# A nanobody against a Crocinitomix FeoA family protein

The starting design was a 125-residue nanobody that sat with CDR2 against the strands of its target, a FeoA family protein from Crocinitomix, and CDR3 reaching toward the helices. Every structure and outcome here was computed, and none has been confirmed by experiment.

Target sequence: MEIKLSDFKKGMKGKIIDVLENPVSTKLAEFGILPGVAFSILNRAPFKGPIFIQIDNNRIALRFKEAAFIVVE

Starting nanobody: QVQLQESGGGLVQPGGSLRLSCAASGFTSSTYIMGWFRQAPGKEREFVAASISSYGFTNYADSVKGRFTISTDNAKNTVYLQMNSLNSGDTAVYYCAAAPDGLVRLRPNSSDLYWGQGTQVTVSS

Predicted structure:
Amino acid sequence: MEIKLSDFKKGMKGKIIDVLENPVSTKLAEFGILPGVAFSILNRAPFKGPIFIQIDNNRIALRFKEAAFIVVE
Amino acid sequence: QVQLQESGGGLVQPGGSLRLSCAASGFTSSTYIMGWFRQAPGKEREFVAASISSYGFTNYADSVKGRFTISTDNAKNTVYLQMNSLNSGDTAVYYCAAAPDGLVRLRPNSSDLYWGQGTQVTVSS
Repeated sequence: MEIKLSDFKKGMKGKIIDVLENPVSTKLAEFGILPGVAFSILNRAPFKGPIFIQIDNNRIALRFKEAAFIVVE
Repeated sequence: QVQLQESGGGLVQPGGSLRLSCAASGFTSSTYIMGWFRQAPGKEREFVAASISSYGFTNYADSVKGRFTISTDNAKNTVYLQMNSLNSGDTAVYYCAAAPDGLVRLRPNSSDLYWGQGTQVTVSS
């Protein structure tokens, strides 16, 4: 079973396993969204709205569709 | 061209309150993120608060949680920061920041954000 960042709820923490092929891969990598990296969910909007995450000292806002490319555990 | 204008800064006594406003113009679409950073003398700019989309949810730095409240008026493209129980550690230039819809990194001096010019808040006995 493959869990995506978009499946995580507010306050949950996890680790990035893989980033599926997608149109914004370079920008995700520049933001530090890479395999092996720990993250936490700071907040998220309902109805497939944006997701606010933290990686190290960086707060990152993602669209739901971008978070859906990110495999996590 | 996006422009952000802060207002509402000033001198306030410890324990007092101020309300900052940030008016945005030049956006061609809905803004998903508006927020506030601050920079005290001799320190790096730090995150204070952000509001994501018209859904009204928020995130705050631990140092201001419970004392500051961010809110938005999407019809006026304006974000507010209500600051209560102010102390000397809150003295700083407060910067409004905004990002268009999309993938955005909220960090000091981010090129992903549009920035205002700043408004000074001074908490002095």

Numbering is sequential along each chain, without an antibody scheme. Binder Leu103 lay among target Val24, Lys27, Leu28, Phe31, Leu62 and Glu66, while binder Val104 and Leu106 paired their backbones with target Ala61 and Arg59. In CDR2, Tyr55 and Phe57 covered the area around target Ala45, and Asn59 hydrogen-bonded to target Arg59. All replacements below were in the binder.

## CDR3 around target Phe31

In complex with the target, the p.Arg105Asn mutant was predicted to have higher affinity than the start. Arginine had touched target Phe31 and Asn58 and hydrogen-bonded to the Glu30 backbone. Asparagine kept the packing, added Ile60 and bonded to Asn58 instead, suggesting that a short amide fitted this spot well. Binder Asp112 also gained a salt bridge to target Lys27. This became the running best.

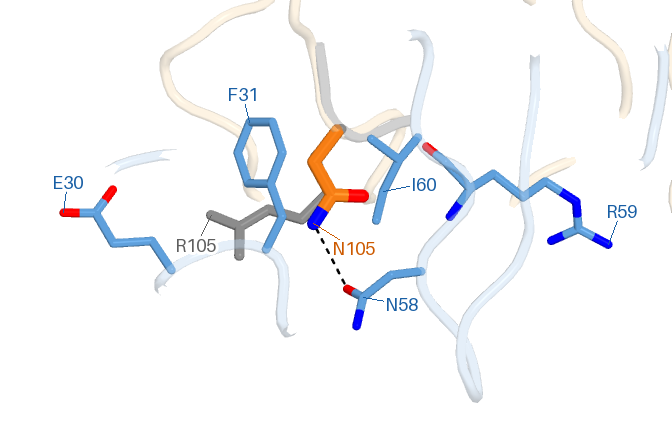
The p.Arg105Asn site beside target Glu30, Phe31, Asn58 and Ile60, with the old side chain gray, the new one orange and target residues blue. Here and below, any dashes link polar atoms that lie close in one sampled model; only those that persist from model to model count as bonds in the text.

In the model, p.Ile52Phe with p.Leu103Phe appeared to leave the binder better at binding. Binder residue 52 traded target Pro50 for Phe52 and Ala61, and residue 103 kept leucine's packing partners while reaching Arg63. The rings plausibly covered these largely nonpolar surfaces more fully, though neither could be credited alone. Both were carried forward.

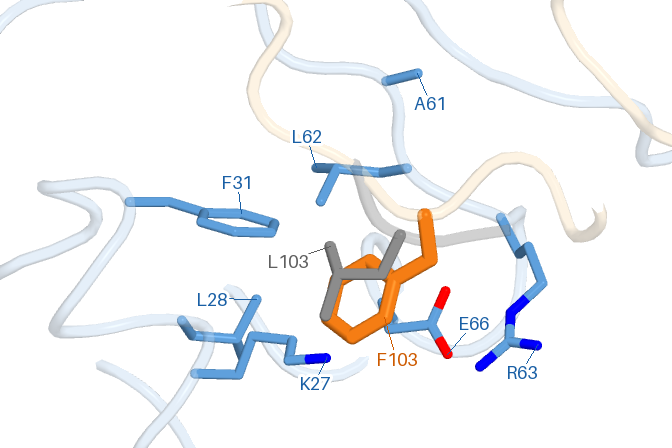
The p.Leu103Phe site among target Lys27, Leu28, Phe31, Leu62, Arg63 and Glu66.

The p.Val104Ile form was predicted to perform worse than the running best. Both residues made the same backbone hydrogen bond to target Ala61, so the contacts did not explain the loss. Valine stayed.

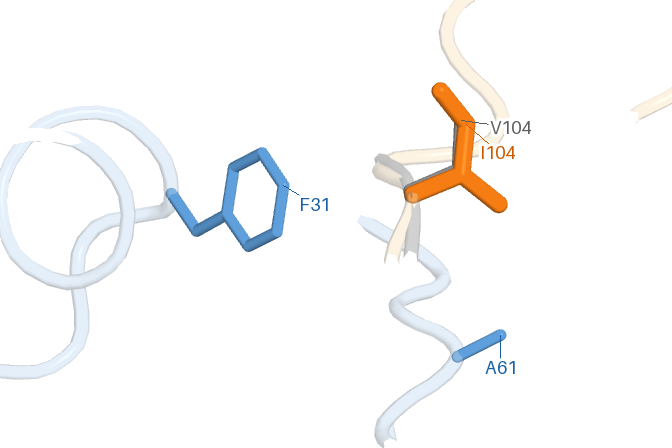
The p.Val104Ile site near target Phe31 and Ala61.

## The strand face and the neighboring helix

Combining p.Asn59Tyr and p.Val104Trp gave a much worse predicted binder. Tyrosine gained target Leu42 but gave up the hydrogen bond to Arg59, and tryptophan added packing against Ala61. Meanwhile binder Phe103 lost target Leu28, and binder Asn105 lost Ile60 and its bond to Asn58. The added bulk may have shifted CDR3, and the pair was dropped.

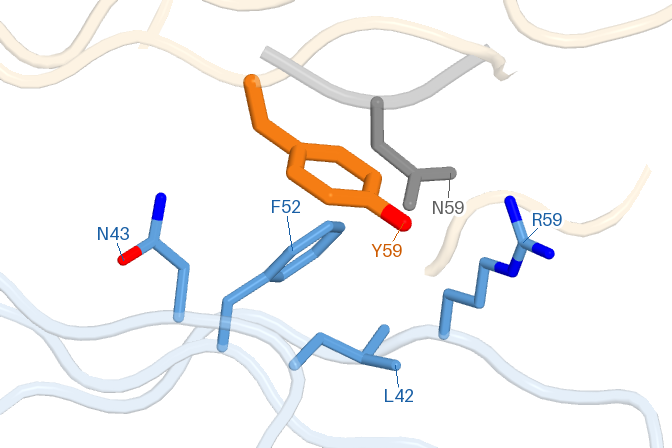
The p.Asn59Tyr site near target Leu42, Phe52 and Arg59.

The p.Phe103Ile mutant had lower predicted affinity than the running best. Isoleucine kept most of the ring's neighbors and gained a backbone hydrogen bond to target Lys27, but lost Arg63. A smaller, branched side chain probably filled this pocket less well, and phenylalanine stayed.

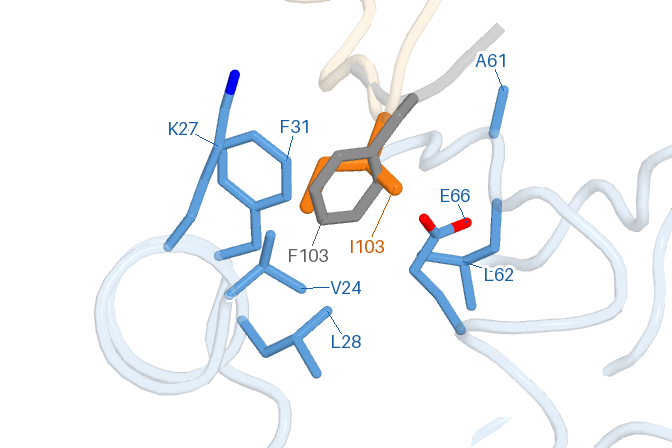
The p.Phe103Ile site among target Val24, Lys27, Leu28, Phe31, Leu62 and Glu66.

Together, p.Phe52Val, p.Gly102Glu and p.Leu106Met appeared in the model to leave the binder far worse at binding. Valine lost the ring's contacts with target Phe52 and Ala61 and only grazed Pro50. Glutamate reached Pro50 and made a backbone bond to Leu62, while methionine added packing on Arg59. The missing ring was a plausible but unisolated cause, and the set was discarded.

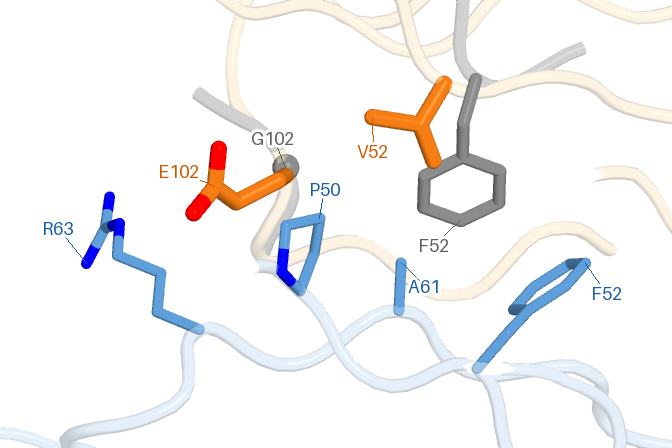
The p.Gly102Glu and p.Phe52Val sites near target Pro50, Phe52, Ala61 and Arg63.

The form carrying p.Ser54Arg, p.Gly102Glu and p.Val104Ile was predicted to outperform the running best. Glutamate rested against target Pro50, whereas glycine had only brushed Ala61, Leu62 and Arg63. Residue 54 had no steady contact before or after, and residue 104 kept its backbone bond. The Pro50 contact may have helped, but isoleucine had hurt alone and glutamate had appeared in a losing set, so context seemed to matter. All three entered the running best.

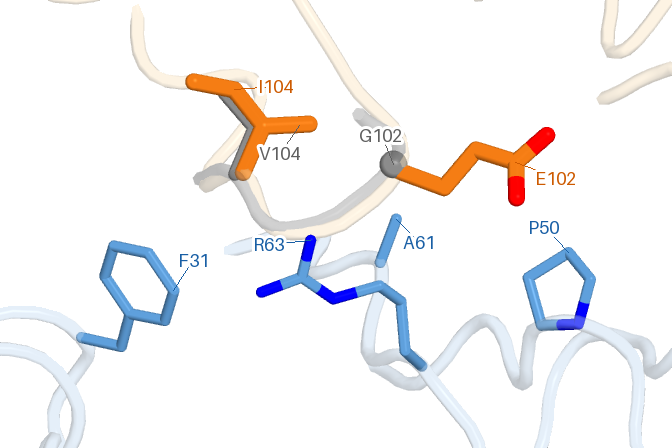
The p.Val104Ile and p.Gly102Glu sites near target Phe31, Pro50, Ala61 and Arg63.

## The nonpolar side chains of CDR3

Introducing p.Phe103Ile, p.Leu106Ile and p.Arg107Tyr gave a far poorer predicted binder. Binder Phe103 had occupied the helical pocket, Leu106 had lain against target Phe52, and Arg107 had scarcely met target Asn58. The mutant could not be placed with confidence, leaving no new contacts to interpret, and it was set aside.

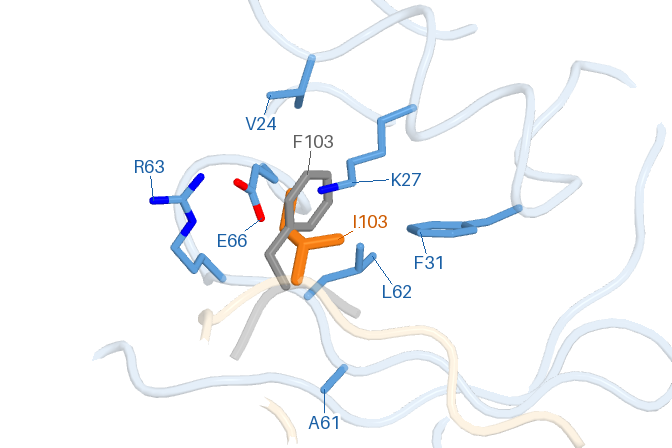
The p.Phe103Ile site with target Val24, Lys27, Phe31, Leu62 and Glu66.

The p.Phe103Gly and p.Leu106Ile mutant showed a large drop in predicted affinity. Glycine made backbone bonds to target Lys27 and Ala61 but lost all the ring's packing, whereas isoleucine kept leucine's contacts and added packing on Arg59. The hydrogen bond from binder Asn105 and the Asp112 salt bridge also disappeared. An emptied pocket seemed the likeliest cause, and neither replacement was kept.

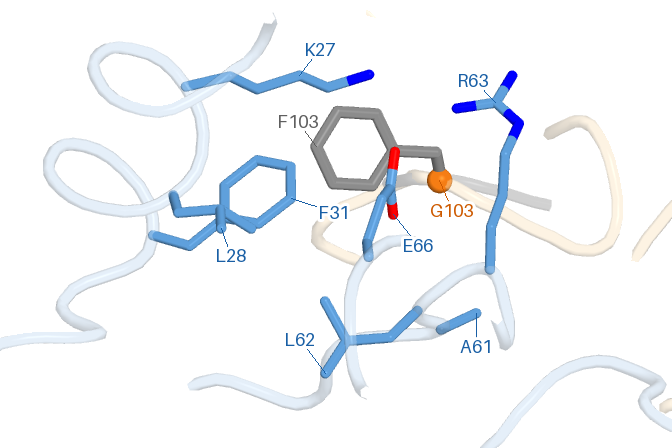
The p.Phe103Gly site among target Lys27, Leu28, Phe31, Ala61 and Leu62.

## CDR2 and the backbone pairing at target Ala61

In the model, p.Tyr55Phe with p.Ile104Leu appeared to leave the binder much worse at binding. Phenylalanine still lay against target Ala45 and Pro50, leucine still bonded to the Ala61 backbone, and binder residues 102 and 103 even gained contacts. None of this accounted for the decline, and the running best stood.

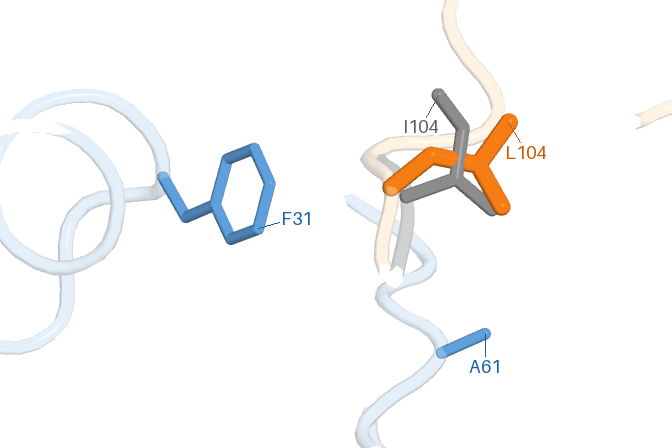
The p.Ile104Leu site near target Phe31 and Ala61.

The form with p.Asn59His and p.Ile104Leu was predicted to fall far short of the running best. Like tyrosine earlier, histidine gained target Leu42 and lost the hydrogen bond to Arg59, while leucine kept its backbone bond. That lost polar link may have mattered, but Leu104 was also shared with the previous mutant, so blame could not be assigned. Both were dropped.

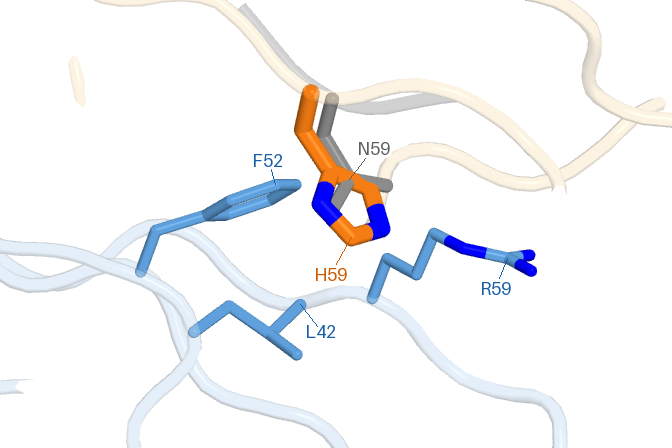
The p.Asn59His site near target Leu42, Phe52 and Arg59.

## Side chains facing target Pro50, Asn58 and Phe31

Pairing p.Glu102Trp with p.Arg107Asn gave a much worse predicted binder. Residue 102 left target Pro50 for Arg63, and asparagine gained a hydrogen bond to target Asn58. Together the replacements removed two charges and added a bulky ring, any of which might have outweighed the new bond. Neither was retained.

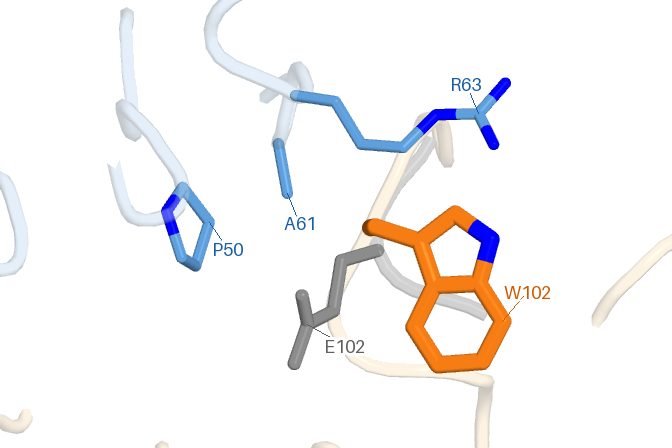
The p.Glu102Trp site near target Pro50, Ala61 and Arg63.

The mutant combining p.Tyr55Trp, p.Phe57Ser and p.Asn105Phe had sharply reduced predicted affinity. Serine removed the ring that had covered target Asn43, Arg44 and Ala45, tryptophan enlarged its neighbor, and phenylalanine could not supply the side-chain bond to target Asn58. No reliable pose emerged to test these explanations, and the set was discarded.

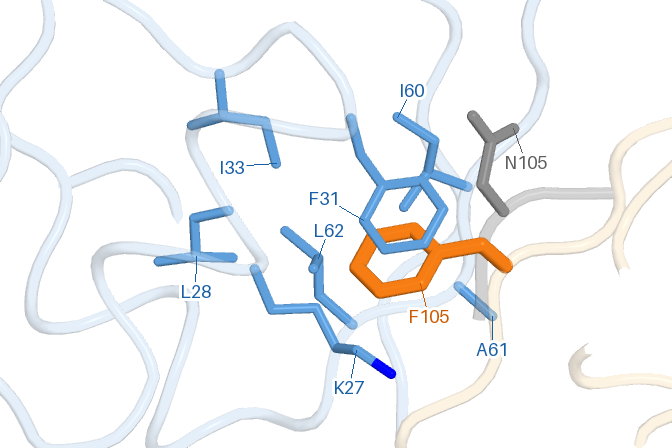
The p.Asn105Phe site with target Lys27, Leu28, Phe31, Ile60 and Leu62.

In the model, p.Asn105Tyr alone appeared to leave the binder far worse at binding. Tyrosine still touched target Phe31, Asn58 and Ile60 and still hydrogen-bonded to Asn58, so the contacts offered no explanation. Given that asparagine had also beaten arginine, the site may simply have favored a compact side chain. Asparagine stayed.

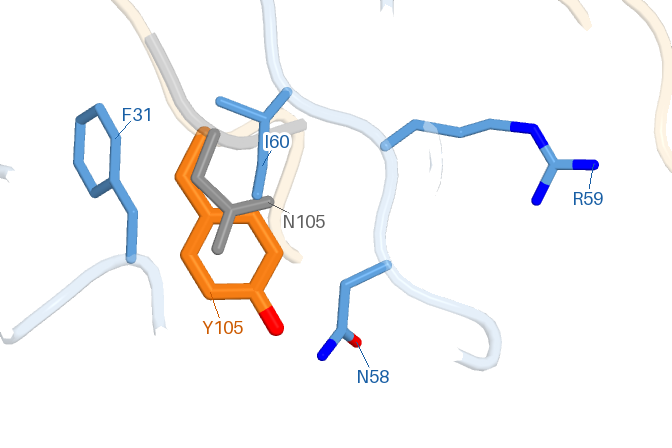
The p.Asn105Tyr site near target Phe31, Asn58 and Ile60.

The form with p.Phe103Ile and p.Asn105Gly was predicted to perform much worse than the running best. Isoleucine lost target Leu28, Phe31 and Leu62, while glycine lost the Asn58 bond and only skimmed the surface. Binder Phe52 and Leu106 also came away from target Phe52, suggesting that shrinking both side chains had changed how the nanobody sat. The pair was dropped.

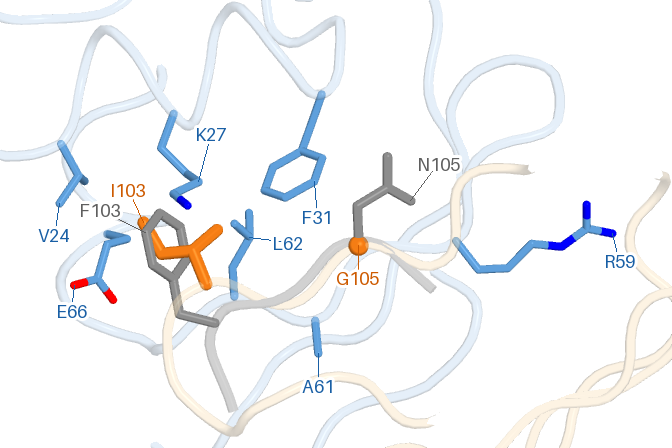
The p.Phe103Ile and p.Asn105Gly sites near target Val24, Lys27, Phe31, Arg59 and Glu66.

Combining p.Phe57Gln, p.Phe103Tyr and p.Leu106Asp gave a far weaker predicted binder. All three made nonpolar contact residues more polar, including a charge where leucine had met target Phe52. Burying such groups is usually costly, but the pose was too uncertain to single one out, and none was kept.

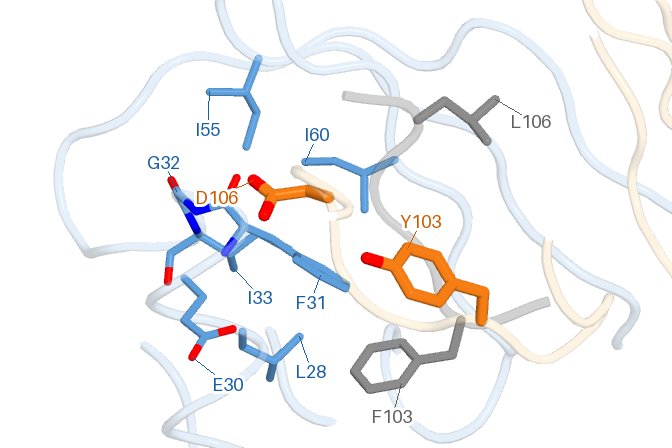
The p.Phe103Tyr and p.Leu106Asp sites, with the mutant laid onto the earlier design's pose, near target Leu28, Glu30, Phe31 and Ile60.

## What this target wants from a binder

The best design overall carried p.Ile52Phe, p.Ser54Arg, p.Gly102Glu, p.Leu103Phe, p.Val104Ile and p.Arg105Asn. It was predicted to bind far better than the start, with a confidently modelled interface.

Final nanobody: QVQLQESGGGLVQPGGSLRLSCAASGFTSSTYIMGWFRQAPGKEREFVAASFSRYGFTNYADSVKGRFTISTDNAKNTVYLQMNSLNSGDTAVYYCAAAPDEFINLRPNSSDLYWGQGTQVTVSS

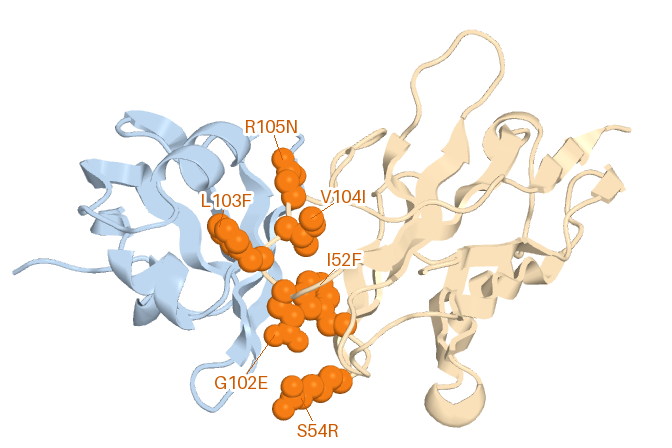
The final complex, with the target pale blue, the binder pale orange and side chains that differ from the start shown as orange spheres.

The predictions favored phenylalanine at binder position 103, in the pocket around target Leu28, Phe31 and Leu62, and a compact asparagine at 105, bonded to target Asn58. Both were backed by single replacements. Around them, binder residues 104 and 106 held the backbone pairing with target Ala61 and Arg59, and binder Asp112 paired with target Lys27.

On the strand face, where the evidence came from combined replacements, the predictions favored binder Phe52 and Leu106 against target Phe52, Tyr55 and Phe57 over target Ala45, and Asn59 bonded to target Arg59. Binder Glu102 and Ile104 were supported only as a set with Arg54.

The predictions argued against isoleucine or glycine at 103 and large side chains at 105. More tentatively, they disfavored rings at 59, leucine or tryptophan at 104, and polar residues at 57 or 106. Extra contacts alone were a poor guide, since several mutants gained them and were still predicted to bind worse.